An antibody Fv against a Bacillaceae cupin protein

A histidine sits in a loop of the target, a cupin domain-containing protein from Bacillaceae, between a glutamate and a serine. The binder, an antibody Fv, covers this loop and a nearby patch of aromatic residues. The structures and binding effects described here may be plausible, but all are computed and none is measured.

Target: MENIFNLQELMNKFKGSEHSYNEFFNTSSMSVGIYELKAGEIDTQQPHTEDELYFIISGESQMFVGENHFTVKDGSFVFVEKNVKHQFYDIKKDLTVIVIFSPAEYTLAK

Starting binder: VH: QVQLVESGGGLVKPGGSLRLSCVSSGFTFSNYLMSWVRQAPGGGLEWVANIYLPDDDKYYVDSVKGRFTSSRDNTKNSLFLQLNSLRAEDTGIYYCTRLKNNDYNWGQGTLVTVSS VL: DVVLTQSPLSLPVILGQPASISCRSSQSLVYKFGQNILNWFQQRPGQSPRRLIYKASNRDSGVPERFSGSGSGTDFTLEISRVEAEDVGIYYCMQTLDDSKTFGQGTKVEIK

Here is the predicted structure of the unmutated complex.
Amino acid sequence: MENIFNLQELMNKFKGSEHSYNEFFNTSSMSVGIYELKAGEIDTQQPHTEDELYFIISGESQMFVGENHFTVKDGSFVFVEKNVKHQFYDIKKDLTVIVIFSPAEYTLAK
Amino acid sequence: QVQLVESGGGLVKPGGSLRLSCVSSGFTFSNYLMSWVRQAPGGGLEWVANIYLPDDDKYYVDSVKGRFTSSRDNTKNSLFLQLNSLRAEDTGIYYCTRLKNNDYNWGQGTLVTVSS
Amino acid sequence: DVVLTQSPLSLPVILGQPASISCRSSQSLVYKFGQNILNWFQQRPGQSPRRLIYKASNRDSGVPERFSGSGSGTDFTLEISRVEAEDVGIYYCMQTLDDSKTFGQGTKVEIK
């Protein structure tokens, strides 16, 4: 199991990926990945069954979590409780986001 | 400006071999997934091979496994496809492509004709 | 392998009229975060393919607004709201869920 990850190396690895979300760490207690959306793109995500912590590496966007609406930018942390609706919208600058699930993504899904 | 230029196509008999080249410019070649896609005379498109970061991972469609080998030379910004044991069904236009964060750049293609 | 089935395979159109192309997948194309990993490509006569739509409904840069994509899961649609002469060509859907990328058969759009 790897204990250290470098953001620049991960970003370089994922430049060739065709997916918006690329997981780089998964254990029974958590999973972590990088989520990327282009400016003007529609975020189609649905509620997850796990708690999530989002960290905005770079970008600028509106976001809602449940009924709460706010702006996110470089350095923003956003907590999303399991099963709560949430989406980025009005993406003004390309988003690069670290997403941490606890427990690992879809562990609690049926 | 991104450019991809394929070469090495031609007429070859069944069982023969060809080597295709794709020379690229306008981007940092070594950091991108490169692919080969072929188009049959009837227009059908088939994704033939993916070549990731320098020789780490490669994908080949089942119809060409064991016969085709792709490689890259990052010092020459070049992608290669070795076509062995060619069959009539391999006839088509072969494109190289570059993937960049949900974008595809295509070359103009090189024609491979497999006929007796 | 994911099989994509396009309908129709031949689509004669009238300039200025709408056109619609369907793509059906043998399995769901929903990826993480609800993203439908389906692309639409256009190939004009004598040219290489060009991407029009990514993630089912997002127009690529420089693609005219008359092109739109919709659908989710296994059923997707490309629409041209008002066909122009330059829209003649073959249209392909393509999935990129994993390394084995597959295309639909293509739909030839031609002017009546």

Binder residues carry HC or LC, for heavy or light chain, and are numbered sequentially along each chain. Unprefixed residues, such as that histidine, H19, are the target's. Each step mutates the best design so far, called the parent.

Step 1 combines HC L33->Y and LC K101->L. The leucine, in CDR-H1, rests on G16, and the lysine, in CDR-L3, grazes E18. For this binder, the pair is predicted to hinder binding severely. No reliable pose emerges, so the new contacts are unknown. Tyrosine may crowd the backbone at G16, or removing a positive charge near E18 may be costly.

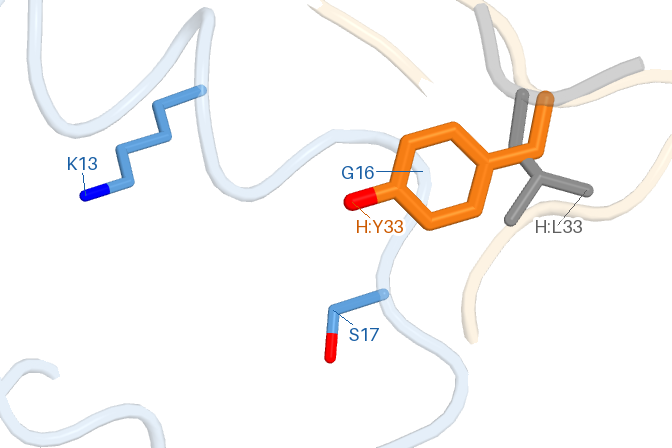
HC L33->Y beside K13, G16 and S17, with the old side chain gray, the new one orange and the target's residues blue. Dashes in these pictures mark polar contacts in a single prediction; the discussion ignores those that don't recur across predictions.

Step 2 makes HC N101->Q and HC N102->A in CDR-H3. The first asparagine forms a backbone-to-backbone hydrogen bond with K15, while the second skims S17 through S20 and K38. If the binder acquires both, the complex is expected to be less stable. Its geometry is uncertain. Asparagine often supports tight turns, so either replacement might unsettle the loop.

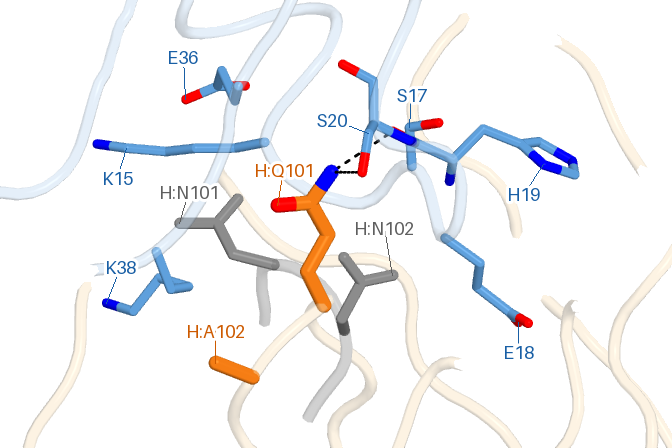
HC N101->Q and HC N102->A near K15, S17 through S20 and K38.

Step 3 pairs HC L99->M with LC Y54->K. The CDR-H3 leucine lies against G16, S17 and E18, and the framework tyrosine against K38 and E41. In the model, this variant engages the target less tightly than the parent does. It cannot be placed with confidence, though a lysine near K38 could bring repulsion as well as lost aromatic packing.

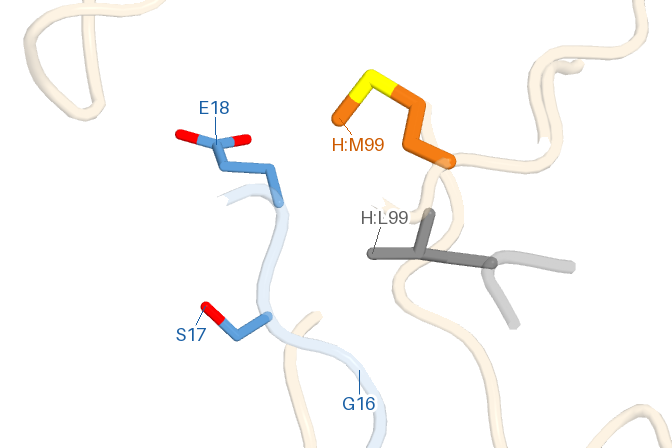
HC L99->M with G16, S17 and E18.

Step 4 introduces HC N102->E and LC K32->W. The asparagine makes only glancing contacts, while the CDR-L1 lysine leans on Y21 and forms salt bridges with E23 and E105. In this model, the mutations appear to leave the binder worse at binding. No dependable structure shows why, but tryptophan cannot form salt bridges, and the new glutamate may repel E18.

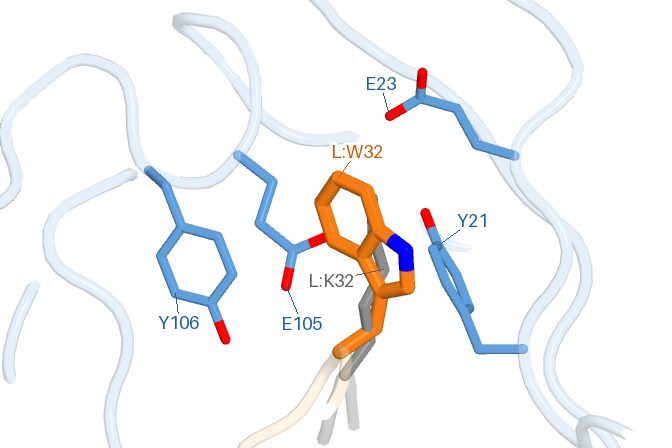
LC K32->W among Y21, E23, E105 and Y106.

Step 5 tries LC F33->Y with LC T96->V. The CDR-L1 phenylalanine fills a pocket lined by Y21, Y35, Q45, H48, V99 and F101, and hydrogen-bonds to Q45, backbone to backbone. The CDR-L3 threonine touches E18 and makes a backbone hydrogen bond with H19. This variant is predicted to be far less able to bind. Its pose is unresolved. The pocket may lack room for an added hydroxyl, although the valine could also contribute.

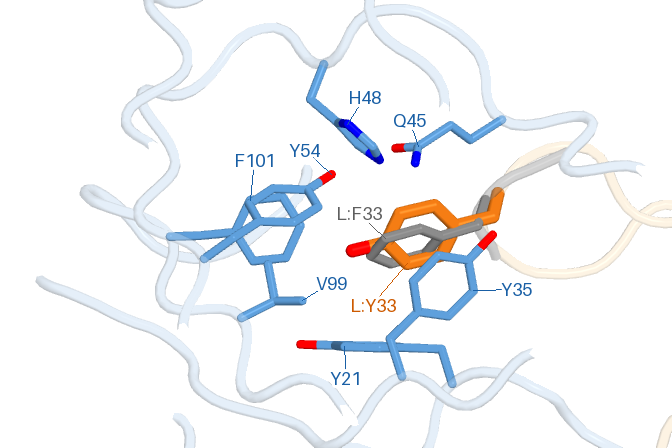
LC F33->Y with Y21, Y35, Q45, H48, V99 and F101.

Step 6 makes LC F33->S and LC Y54->F, changing the pocket residue and the tyrosine resting on K38 and E41. Together they are computed to hinder binding greatly, and the model finds no convincing arrangement. Small, polar serine would probably leave the pocket empty, but the lost tyrosine hydroxyl is not tested separately.

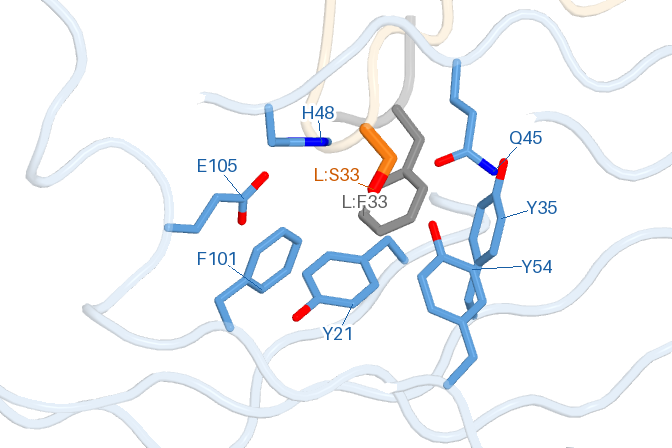
LC F33->S with Y21, Y35, Q45, H48 and F101.

Step 7 brings HC N102->I and HC Y104->I. The asparagine sits at the edge of contact, whereas the tyrosine, also in CDR-H3, lies against E18 and hydrogen-bonds to it. With both mutations, the predicted complex is much less stable. The new contacts cannot be read reliably, but isoleucines offer no polar groups to this charged surface and may distort the loop.

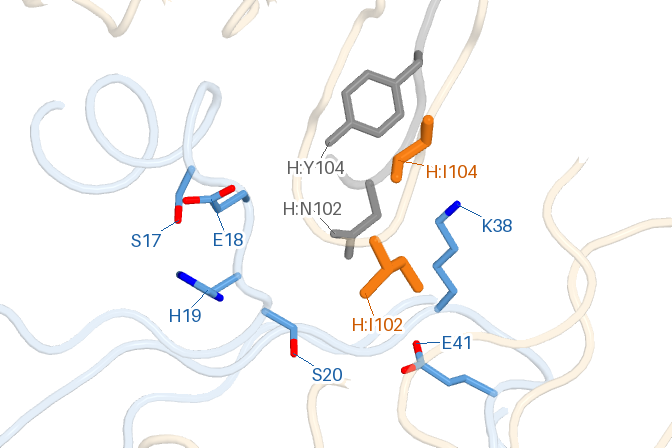
HC N102->I and HC Y104->I near S17 through S20, K38 and E41.

Step 8 changes CDR-L1 through LC Y31->S and LC G34->H. The tyrosine both contacts and hydrogen-bonds to H19, and the glycine's backbone bonds to T44. The binder bearing these is expected to hold the target less tightly than the parent does. Its placement is in doubt. Serine may fall short of H19, and histidine may resist a backbone shape that glycine allows.

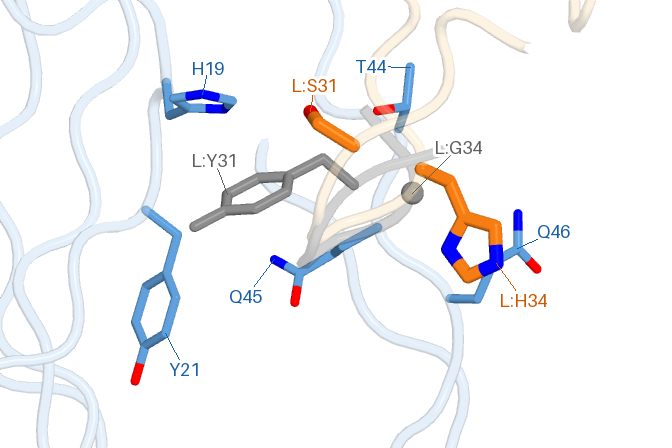
LC Y31->S and LC G34->H around H19, Y21, T44, Q45 and Q46.

Step 9 makes HC L99->G alone, removing the side chain that covers G16, S17 and E18. In this model, the binder appears about as good at binding as before, and the parent is kept. Glycine only brushes G16 and E18. HC N101 loses its bond to K15, and HC N102 replaces LC Y54 against K38. The leucine's packing seems dispensable, perhaps because the loop adjusts.

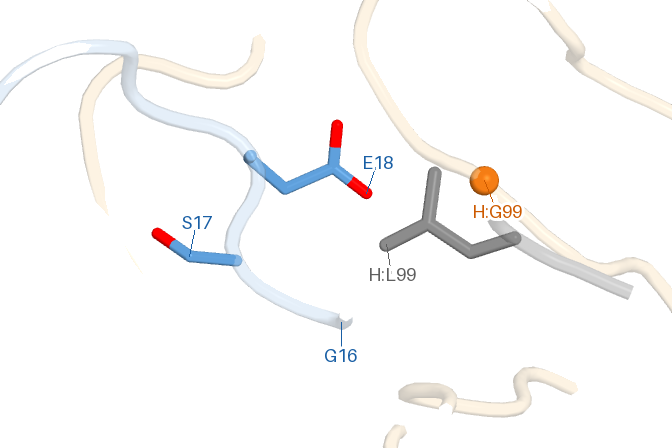
HC L99->G beside G16, S17 and E18.

Step 10 combines LC F33->Y, at the pocket phenylalanine, with LC L97->D, at a CDR-L3 leucine that makes a backbone hydrogen bond with H19. The variant is predicted to be much less able to bind, and no trustworthy pose results. A second large loss with this tyrosine strengthens the suspicion against it, though aspartate near E18 could be harmful too.

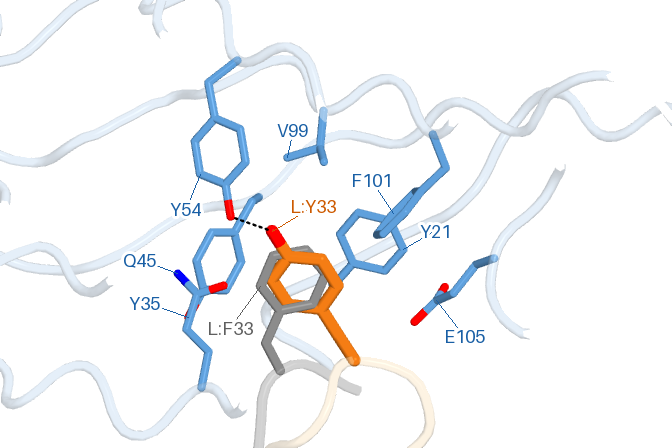
LC F33->Y with Y21, Y35, Q45, V99, F101 and E105.

Step 11 tests HC N101->M and LC D60->E. The asparagine's backbone bonds to K15, and the CDR-L2 aspartate just reaches K38. For this binder, the pair is expected to hinder binding. The interface is too uncertain to interpret. As in step 2, a longer side chain may suit HC 101 poorly, but neither step isolates it.

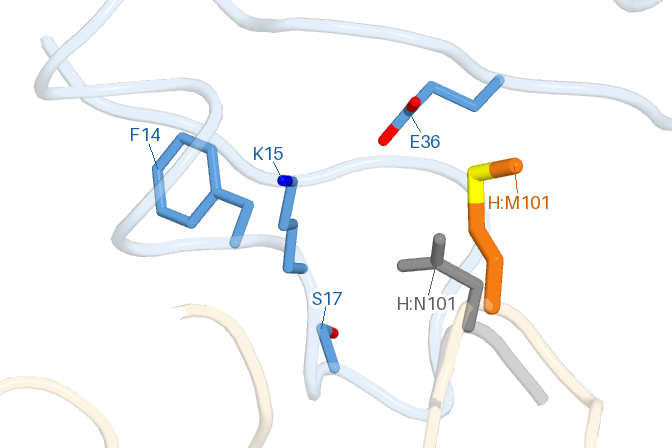
HC N101->M near F14, K15, S17 and E36.

Step 12 makes LC F33->L alone, replacing the ring held among Y21, Y35, Q45, H48, V99 and F101. Assuming the binder acquires it, the complex is predicted to be more stable, and this design becomes the parent. Leucine keeps contact with Y21, Y35, H48 and F101, and its backbone hydrogen bonds now go to Q46 and E105. Elsewhere, HC L53 replaces HC L99 against G16, HC K100 meets K15 and HC N101 meets S20, while the hydrogen bonds from HC N101 to K15 and HC Y104 to E18 disappear. A compact hydrophobic side chain probably fills the pocket while letting the loop settle, which would also fit the losses in variants carrying bulkier tyrosine or polar serine.

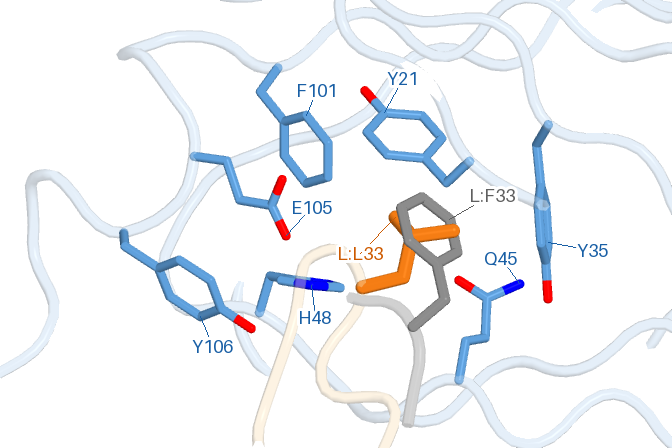
LC F33->L among Y21, Y35, Q45, H48, F101, E105 and Y106.

Step 13 makes HC K100->Y, at the CDR-H3 lysine now lying against K15. The modelled variant engages the target about as tightly as the parent, which stays. The tyrosine rests on G16, joined by HC Y32 as HC L53 withdraws, and LC L33 gains a backbone hydrogen bond with H48. These changes seem to trade one contact for another.

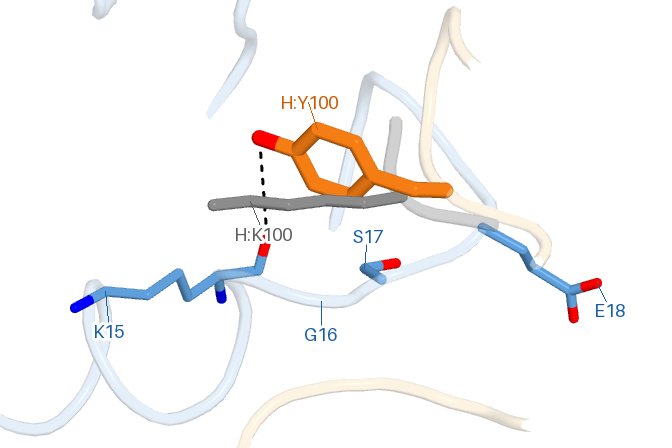
HC K100->Y near K15, G16, S17 and E18.

Step 14 joins HC Y52->R to HC K100->Y. The CDR-H2 tyrosine scarcely reaches E18, and the lysine lies against K15. In this model, the pair appears to leave the binder better at binding, and both are carried forward. Arginine forms a salt bridge with E18 and a hydrogen bond to the backbone of G16, while HC Y100 rests on K15. LC K32 gains packing against E23, and HC L53 leaves G16. Since HC K100->Y alone was neutral, the long, positive arginine probably supplies the gain, though the two may cooperate.

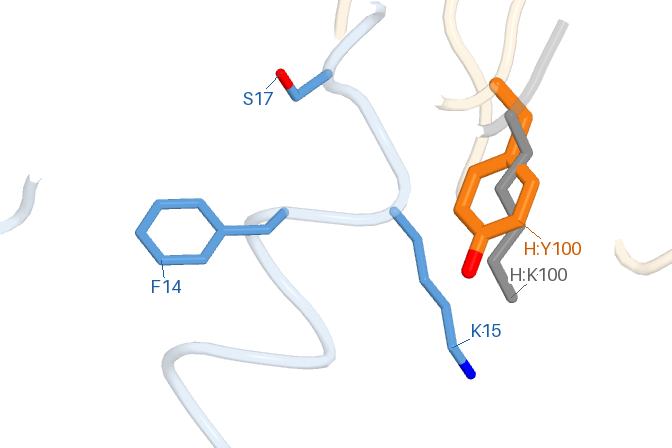
HC K100->Y beside F14, K15 and S17.

Step 15 makes LC N58->S in CDR-L2, where the asparagine touches I42 and hydrogen-bonds to its backbone. This variant is predicted to be less able to bind, so the asparagine stays. Serine only skims I42 and T44, and packing is lost between LC K32 and E23 and between LC Q35 and Y35. It is probably too short to preserve the hydrogen bond.

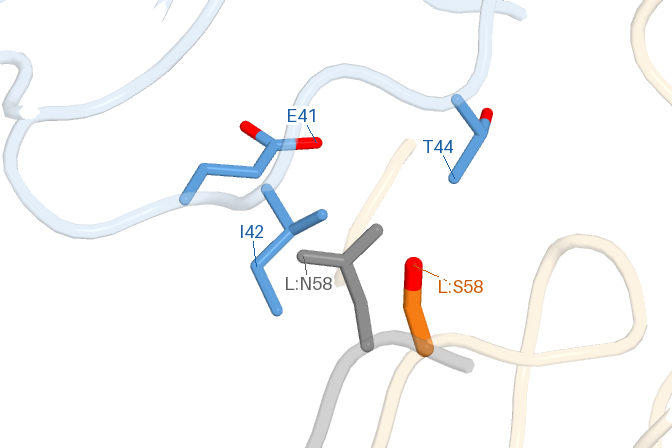
LC N58->S with E41, I42 and T44.

Step 16 pairs LC I37->M with LC T96->S. In the current parent, the CDR-L1 isoleucine is only loosely in touch with H19, as the threonine is with E18 and H19. For this binder, the pair is predicted to help binding, and both are kept. Methionine lies against H19, and serine makes a backbone hydrogen bond with it. HC N31 now contacts N12 and K13 and bonds to the backbone of N12, while HC N101 leaves S20. Replacing beta-branched side chains may let H19 sit closer, but the credit cannot be divided.

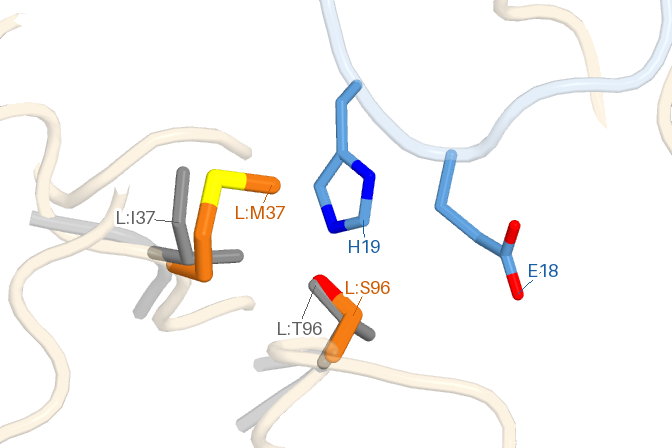
LC I37->M and LC T96->S beside E18 and H19.

The best design overall carries HC Y52->R, HC K100->Y, LC F33->L, LC I37->M and LC T96->S. It is predicted to bind far better than the starting binder, with a confidently modelled interface.

Final binder: VH: QVQLVESGGGLVKPGGSLRLSCVSSGFTFSNYLMSWVRQAPGGGLEWVANIRLPDDDKYYVDSVKGRFTSSRDNTKNSLFLQLNSLRAEDTGIYYCTRLYNNDYNWGQGTLVTVSS VL: DVVLTQSPLSLPVILGQPASISCRSSQSLVYKLGQNMLNWFQQRPGQSPRRLIYKASNRDSGVPERFSGSGSGTDFTLEISRVEAEDVGIYYCMQSLDDSKTFGQGTKVEIK

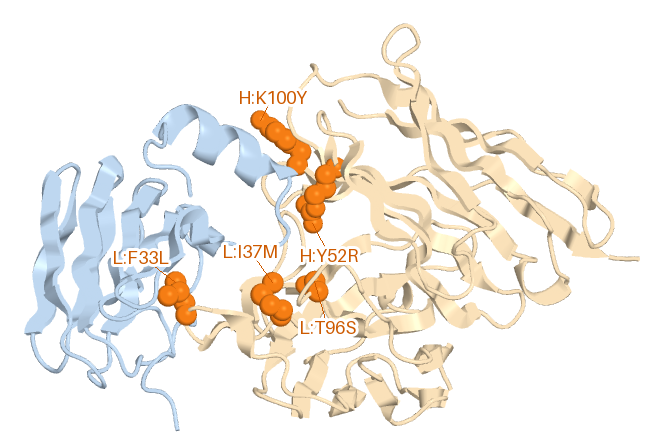
The final complex, with the target pale blue, the binder pale orange and the side chains that differ from the start as orange spheres.

The predictions favor a compact hydrophobic residue at LC 33, filling the pocket of Y21, Y35, H48 and F101. They favor positive charges facing the target's glutamates: HC R52 and LC K101 at E18, LC K32 at E23, and LC K55 at E41. H19 is best served by packing from LC Y31 and LC M37, with backbone hydrogen bonds involving LC S96 and LC L97. LC 58 needs a polar side chain long enough to reach the backbone of I42. HC N101 bonds to K15 again in the final model and seems worth keeping, whereas HC 99 and HC 100 look more tolerant.

The clearest thing to avoid is shortening LC N58. On the weaker evidence of paired mutations, the predictions also disfavor tyrosine or serine in the pocket, removing lysines that face glutamates, adding acids near E18, and putting hydrophobic residues at the polar positions HC 101, HC 102 and HC 104.